Side-chain replacements in a minibinder against archease

The target is a bacterial archease: MKAHFETFDTTADVGITVYGENLKDIFGQAAIGLFSFITNIKKLDTKISKSLEINADSYENLLINWLNELIFLFDTEGFVGKDIKIKELSETKLIAMIKGDFFNEKKHSRGVLIKAATYHKLKLEKKNNGWMATILFDI

The starting minibinder is: DEEAFLAELKALYRLAFDRYLDAQRRSGRRRGRMTPEERAAYELMQAPRELVAEYRRYRAYLRSR

Backbone model:
């Protein structure tokens, strides 16, 4: 299945459903989906590169830790990612390179205030022709 | 020192954020409502998050003057 994501609203949350051929696709598209809630990333400059290492004890915990680190990075530095390269991925470790820019109210529109990625209704499932994940975010 | 103060606020937010994530992980994945521990940690996280945001806006304002 080709890597992509779809967004959705519930009464209290926003979320993404993510598809891909492998888990690197899932982690990459999940990050893009998160940043797309925060601002319109299509015209975002890629002036800044950041390298991240994320550790956990399962793929599901790793996915949540990944997304919450990105939320923390936006909250504390204003960093928004556009190009995500998953360099290494195992059940316990993720290494990624992210290219993007700092959020600037004169250049970028504000989207949704994302407070956290949650375990609520979290899915990460192997399918016949790839992978699927569903993630809900607190707002 | 302004950079040191901001670093302290970010560290406080990191601790509160990590506490919330730990509480959420312990409460399980299929629940529609927060546990009391989860809610308390969530609410405690809001203050440091807002302080970081306010201080960053203040510094940006000073630079624009």
């Amino acid at each position: 299945m080709k890597a992509h994501f779809e967004t959705f609203d519930t009464t209290a949350d926003v979320g993404i459903t993510v598809y891909g051929e492998n888990l690197k696709d899932i982690f990459g598209q999940a990050a893009i989906g998160l940043f797309s809630f925060i601002t319109n990333i299509k015209k975002l400059d890629t002036k800044i590169s950041k390298s991240l290492e994320i550790n956990a004890d399962s793929y599901e915990n790793l996915l949540i830790n990944w997304l919450n680190e990105l939320i923390f990075l936006f909250d504390t530095e204003g960093f928004v990612g556009k190009d995500i390269k998953i360099k290494e991925l195992s059940e316990t470790k993720l290494i990624a390179m992210i290219k993007g820019d700092f959020f600037n109210e004169k250049k970028h529109s504000r989207g949704v205030l994302i407070k956290a990625a949650t375990y609520h209704k979290l899915k990460l499932e192997k399918k016949n022709n790839g992978w699927m994940a569903t993630i809900l975010f607190d707002i | 020192d302004e950079e040191a103060f901001l670093a302290e606020l970010k560290a406080l937010y990191r601790l509160a954020f990590d506490r919330y994530l730990d509480a959420q992980r312990r409460s399980g994945r299929r629940r529609g409502r927060m546990t009391p521990e989860e809610r308390a940690a969530y609410e405690l996280m809001q203050a440091p998050r807002e302080l970081v945001a306010e201080y960053r806006r203040y510094r940006a304002y000073l630079r624009s003057r």

All structures and outcomes here are computed predictions, and none has been tested by experiment.

The first trial makes the replacement Y20K in the binder's first helix, where Tyr20 rests on target Ala116 and hydrogen-bonds to target Asp138. With this change, predicted affinity drops sharply, and the starting design is kept. The model cannot place the variant reliably. Lysine could in principle pair with aspartate, so the loss suggests that the ring's shape and rigidity matter more than charge.

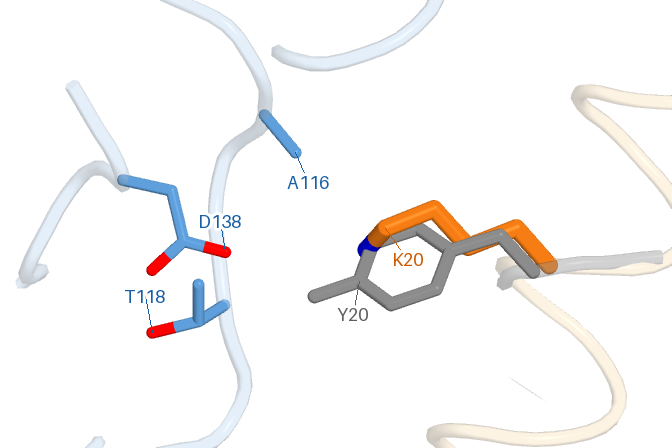
Y20K beside target Ala116, Thr118 and Asp138, with the old side chain gray, the new one orange and target residues blue. Here and below, any dashes link polar atoms that lie close in one sampled model; only those that persist from model to model count as bonds in the text.

The second trial combines Y20K with R25W and R56N. Binder Arg25 hydrogen-bonds to target Asn65 and Tyr119, and Arg56, in the binder's second helix, to the target backbone at Thr76 and Glu77. Predicted binding comes out far weaker than for the starting design. No dependable pose emerges, and because Y20K alone does the same, the other replacements cannot be judged.

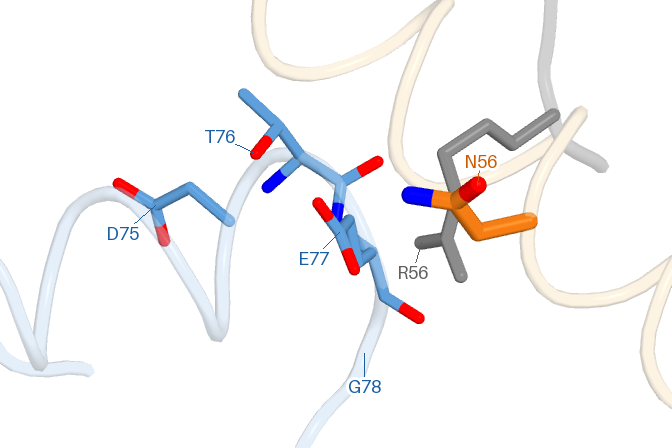
R56N near target Asp75, Thr76, Glu77 and Gly78.

The third trial changes that backbone-binding arginine alone, through R56F. The model expects binding to fall steeply. Binder Phe56 still lies against target Glu77 but cannot donate side-chain hydrogen bonds, which probably explains the loss.

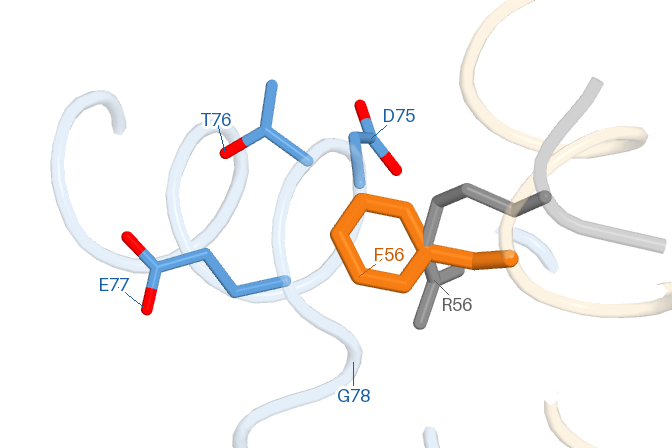
R56F near target Asp75, Thr76, Glu77 and Gly78.

The fourth trial, Y42D, replaces a second-helix tyrosine that leans on target Lys115. Applied to the starting design, it is predicted to favor binding and is carried forward. Binder Asp42 keeps the contact and adds a salt bridge. A negative charge plausibly suits this lysine, which in the starting design also lies close to the positive binder Arg49.

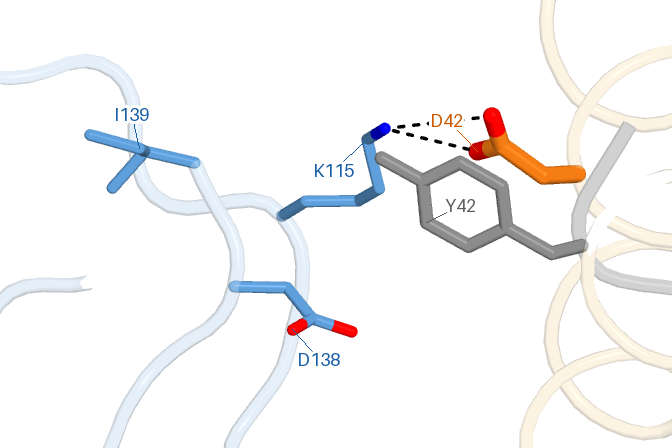
Y42D with target Lys115, Asp138 and Ile139.

The fifth trial adds L21V, Q24N and A53L. Binder Leu21 touches target Asn68, binder Gln24 meets target Thr118 and the backbone of Ala117 and Tyr119, and binder Ala53 has no lasting contact. Their computed effect is to strengthen binding, and all three join Y42D in the best design so far. The binder's shorter Val21 and Asn24 keep most of the old contacts, while its Leu53 reaches target Asp75 and Leu113. That added packing may help, although no replacement is tested separately.

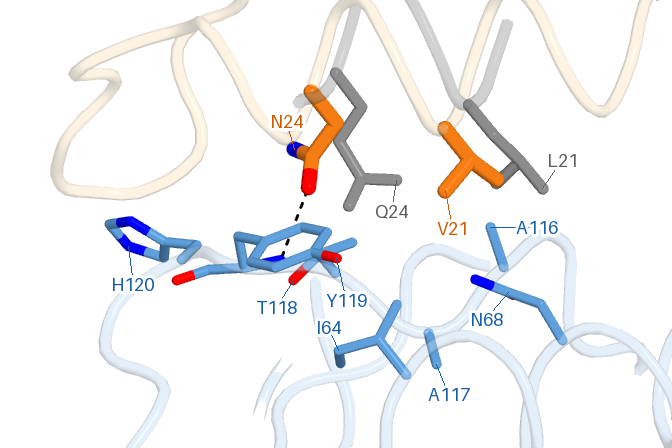
Q24N and L21V near target Asn68, Thr118 and Tyr119.

The sixth trial, M45F, alters a second-helix methionine lying against target Lys115. Affinity is expected to decrease, and the replacement is dropped. The ring touches the same lysine, so the contacts offer no clear explanation; a flexible chain may simply fit better.

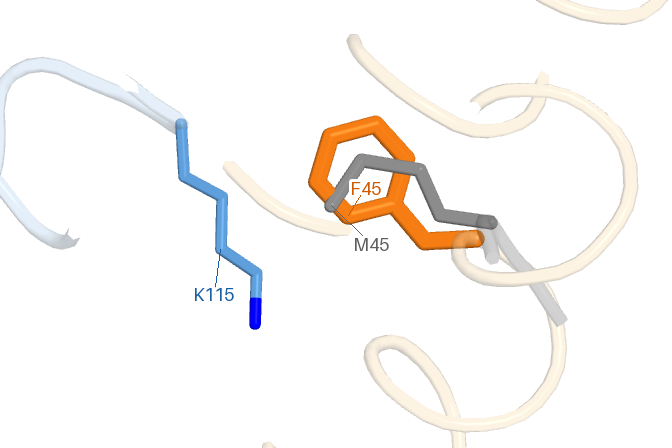
M45F beside target Lys115.

The seventh trial makes R29P, R31G and D42R. In the binder's loop, Arg29 pairs with target Asp138 and bonds through its backbone to target His120, which binder Arg31 only grazes. Binder Asp42 pairs with target Lys115. Modelled binding comes out about equal to that of the best design so far, which is retained. Binder Arg42 now sits near the like charge of target Lys115 but forms its own salt bridge to target Asp138, perhaps offsetting the losses.

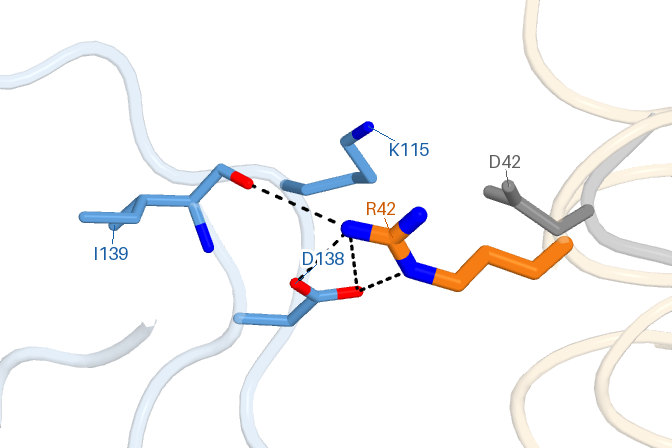
D42R with target Lys115, Asp138 and Ile139.

The eighth trial joins N24G and L53I to M45F, the replacement beside target Lys115. Binder Asn24 contacts target Thr118 and Tyr119, and binder Leu53 contacts target Asp75 and Leu113. The model expects binding to fall, so the set is discarded. Isoleucine keeps the leucine's partners, whereas glycine loses those of the asparagine. That loss may contribute, but M45F is already unfavorable alone.

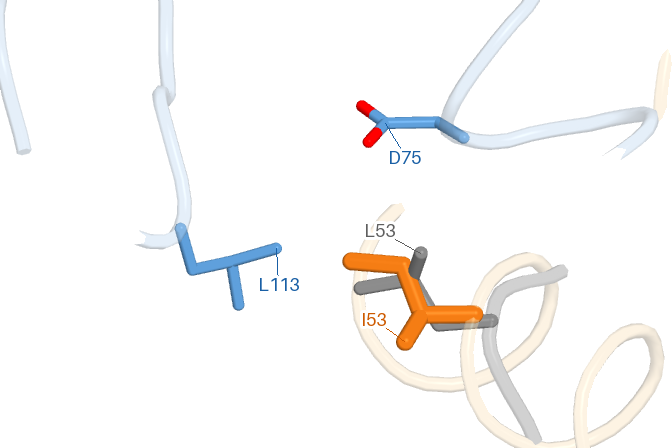
L53I against target Asp75 and Leu113.

The ninth trial makes R14L, R25H and R29I. Binder Arg14 pairs with target Glu69 and lies on target Phe72, while binder Arg25 and Arg29 engage target Tyr119 and Asp138, respectively. Applied to the best design so far, the set strongly disfavors predicted binding. The binder has no reliable placement. Other trials replace its Arg29 without penalty, which points tentatively to the two helix arginines.

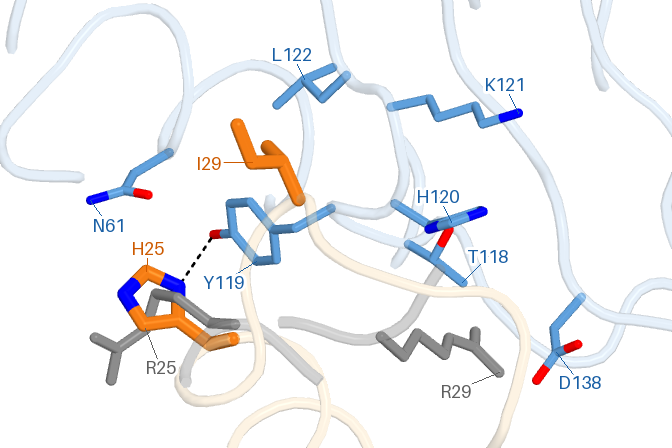
R25H and R29I near target Tyr119, His120 and Asp138.

The tenth trial makes K10V, F17L and V52F. Binder Lys10 and Val52 both touch target Thr76, and binder Phe17 sits among target Asn68, Ile71, Phe72 and Ala116. The computed effect is to weaken binding greatly. Binder Val10 shifts to target Phe72, and binder Phe52 touches target Asp75 and Thr76, but binder Leu17 retains only target Phe72. Leucine probably underfills the aromatic ring's site, though the other replacements may share the blame.

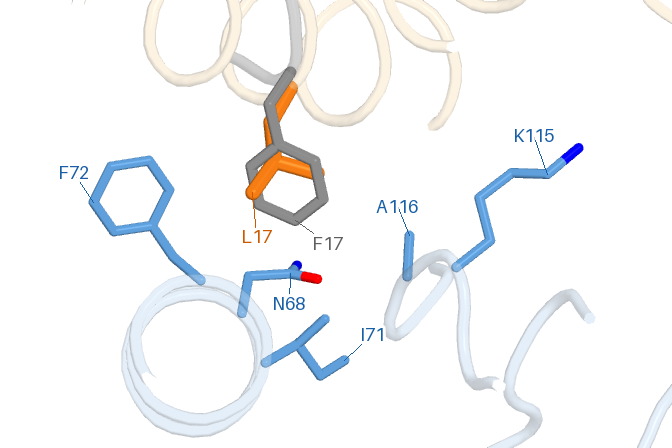
F17L among target Asn68, Ile71, Phe72 and Ala116.

The eleventh trial, M34A, shortens a binder loop residue that just brushes target Lys115. Affinity is predicted to stay put, and the replacement is not adopted. Alanine makes no persistent contact, suggesting that the methionine contributes little.

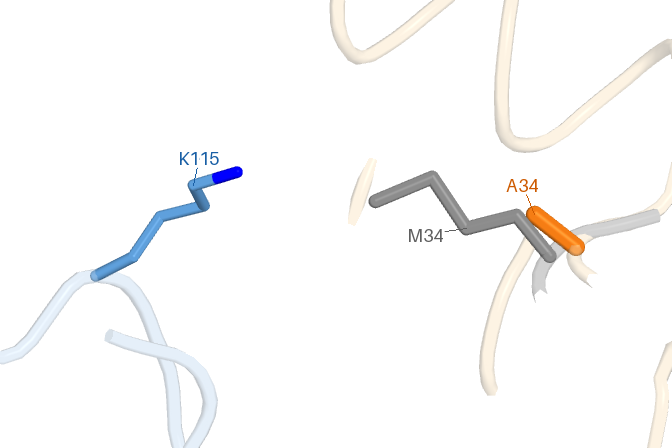
M34A near target Lys115.

The twelfth trial makes K10E, Y13T and F17I along the first helix. Binder Tyr13 covers target Phe72, Asp75 and Thr76 and hydrogen-bonds to the aspartate, flanked by binder Lys10 and Phe17 on the same target helix. Predicted binding comes out far weaker than for the best design so far. No trustworthy pose is found. Losing both rings likely removes much of the packing, and β-branched residues also tend to suit helices less well.

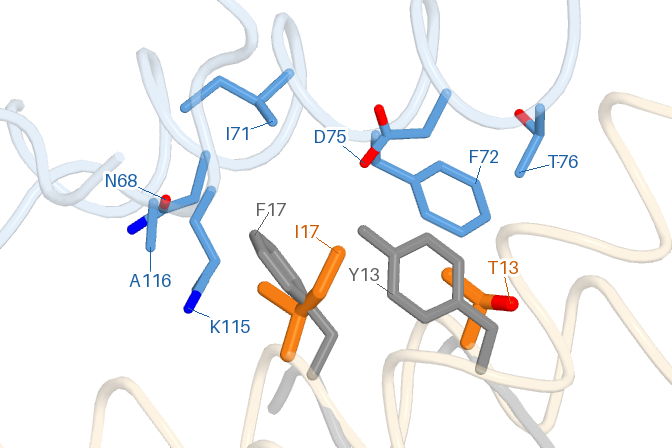
F17I and Y13T facing target Asn68, Ile71, Phe72, Asp75 and Thr76.

The thirteenth trial makes R29S, R49W and R56H. Binder Arg29 and Arg49 form salt bridges with target Asp138 and Asp75, respectively. Binder Arg49 also bonds to the backbone of target Ile114, and binder Arg56 now to that of target Phe74 and Asp75. The model expects binding to fall sharply. Both salt bridges disappear, tryptophan offers only packing, and histidine bonds to the backbone of target Thr76 instead. The second helix seems to need arginine's reach and hydrogen-bond donors.

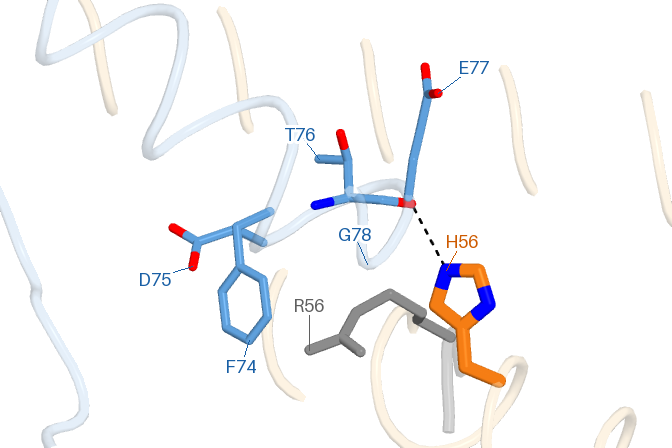
R56H beside target Phe74 through Gly78.

The fourteenth trial, L6Y, changes a first-helix leucine with no stable target contact. It is predicted to be binding-neutral and is not kept. The tyrosine hydrogen-bonds to the backbone of target Thr76, but such a bond at the interface edge may do little more than replace one to water.

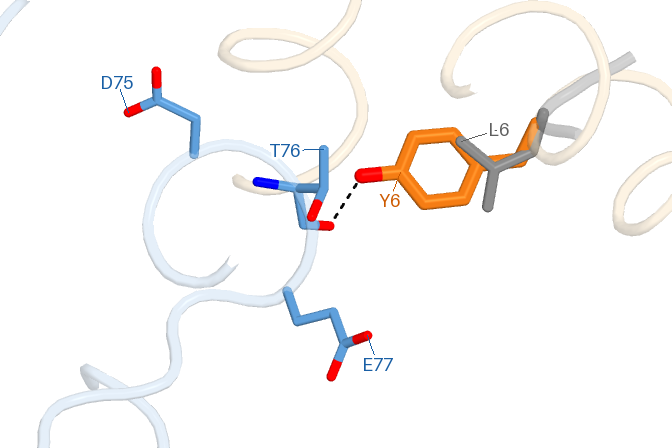
L6Y near target Asp75, Thr76 and Glu77.

The fifteenth trial makes R14K, R29P and D42H, at binder residues paired with target Glu69, Asp138 and Lys115, respectively. The computed effect is to weaken binding. Lysine preserves the first salt bridge, proline makes a backbone hydrogen bond with target Lys121, and histidine hydrogen-bonds to target Asp138. Unlike in the seventh trial, no new salt bridge offsets the lost ones, which may account for the difference.

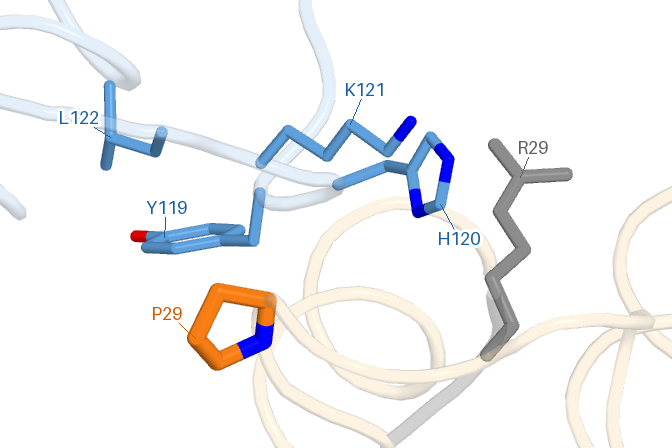
R29P near target Tyr119 through Leu122, with the old binder laid onto the new pose.

The sixteenth trial makes R31W, D42S and R56K, changing the binder's light touch on target His120, its salt bridge to target Lys115 and its bonds to the backbone of target Phe74 and Asp75. Affinity is expected to decrease. Binder Trp31 bonds through its backbone to the histidine, and binder Ser42 hydrogen-bonds to the lysine, while binder Lys56 merely rests on target Thr76 and Glu77. The lost charge pairing and backbone bonds are both plausible causes.

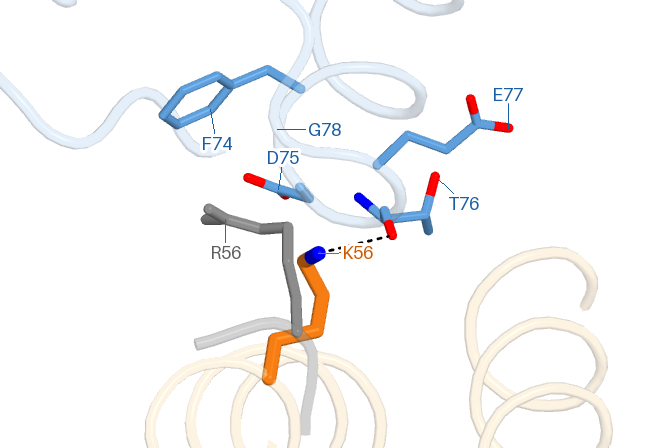
R56K beside target Phe74 through Gly78.

The seventeenth trial, R33P, alters a binder loop residue with no regular partner on the target. Modelled binding comes out about level with the best design so far, which stands. Proline also stays clear of the target, and neighboring contacts rearrange with no apparent net effect.

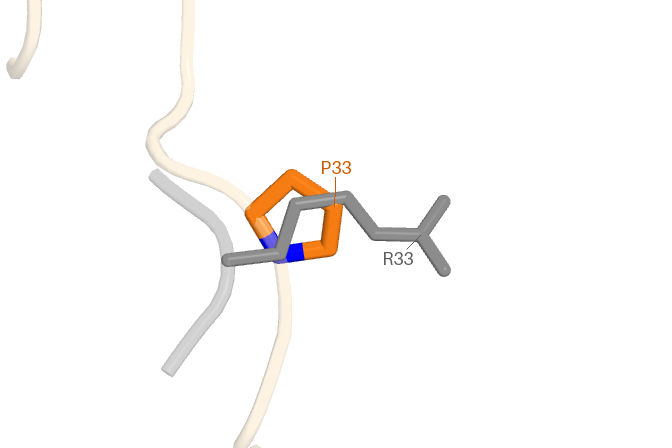
R33P, with no target residue close enough to be drawn.

The eighteenth trial makes K10A, Y13N and M45R. Binder Lys10 touches target Thr76, binder Tyr13 spans target Phe72, Asp75 and Thr76, and binder Met45 lies on target Lys115. The model expects binding to fall steeply and gives no credible pose. Likely reasons include the missing ring and a positive charge placed beside the target lysine.

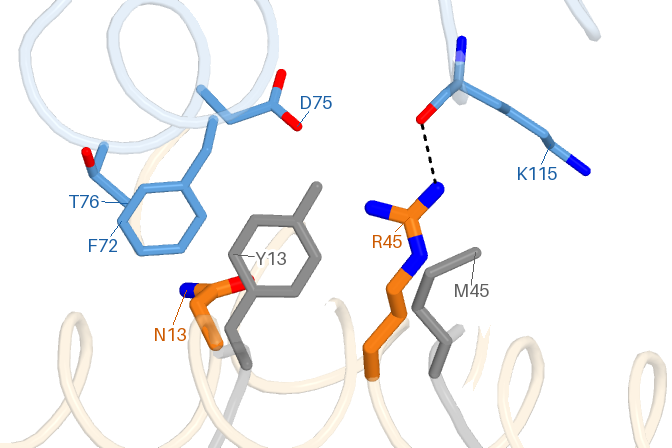
Y13N and M45R with target Phe72, Asp75, Thr76 and Lys115.

The best design overall carries L21V, Q24N, Y42D and A53L. Its interface is modelled with confidence, and it is predicted to bind far better than the start: DEEAFLAELKALYRLAFDRYVDANRRSGRRRGRMTPEERAADELMQAPRELVLEYRRYRAYLRSR

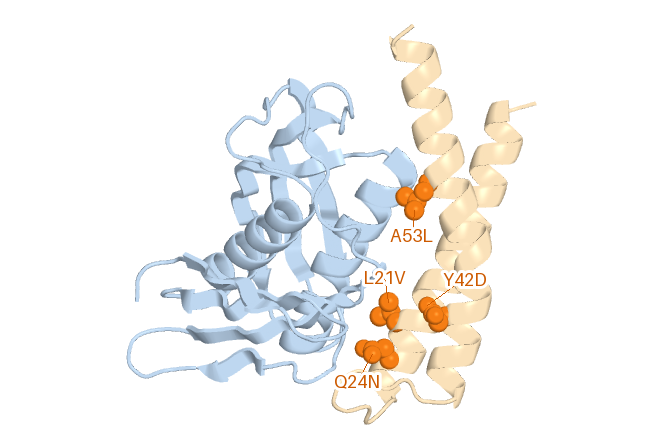
The final complex, with the target pale blue, the binder pale orange and side chains that differ from the start as orange spheres.

The predictions favor a first helix with aromatic residues at positions 13, 17 and 20, covering the target from Phe72 to Ala116, with tyrosine hydroxyls reaching target Asp75 and Asp138. Binder Arg14 and Arg25 appear worth keeping opposite target Glu69 and Tyr119. On the second helix, the predictions favor aspartate at 42 and methionine at 45 beside target Lys115, and arginines at 49 and 56 for target Asp75 and nearby backbone. Binder Leu53, against target Leu113, is favored in combination with binder Val21 and Asn24.

The clearest things to avoid are lysine at binder position 20 and phenylalanine at 45 or 56. Combined replacements also argue against shrinking the rings at 13 and 17 or giving up salt bridges without compensation. Position 6 and the binder loop at 29, 31, 33 and 34 tolerate some change, but show no predicted gain from it.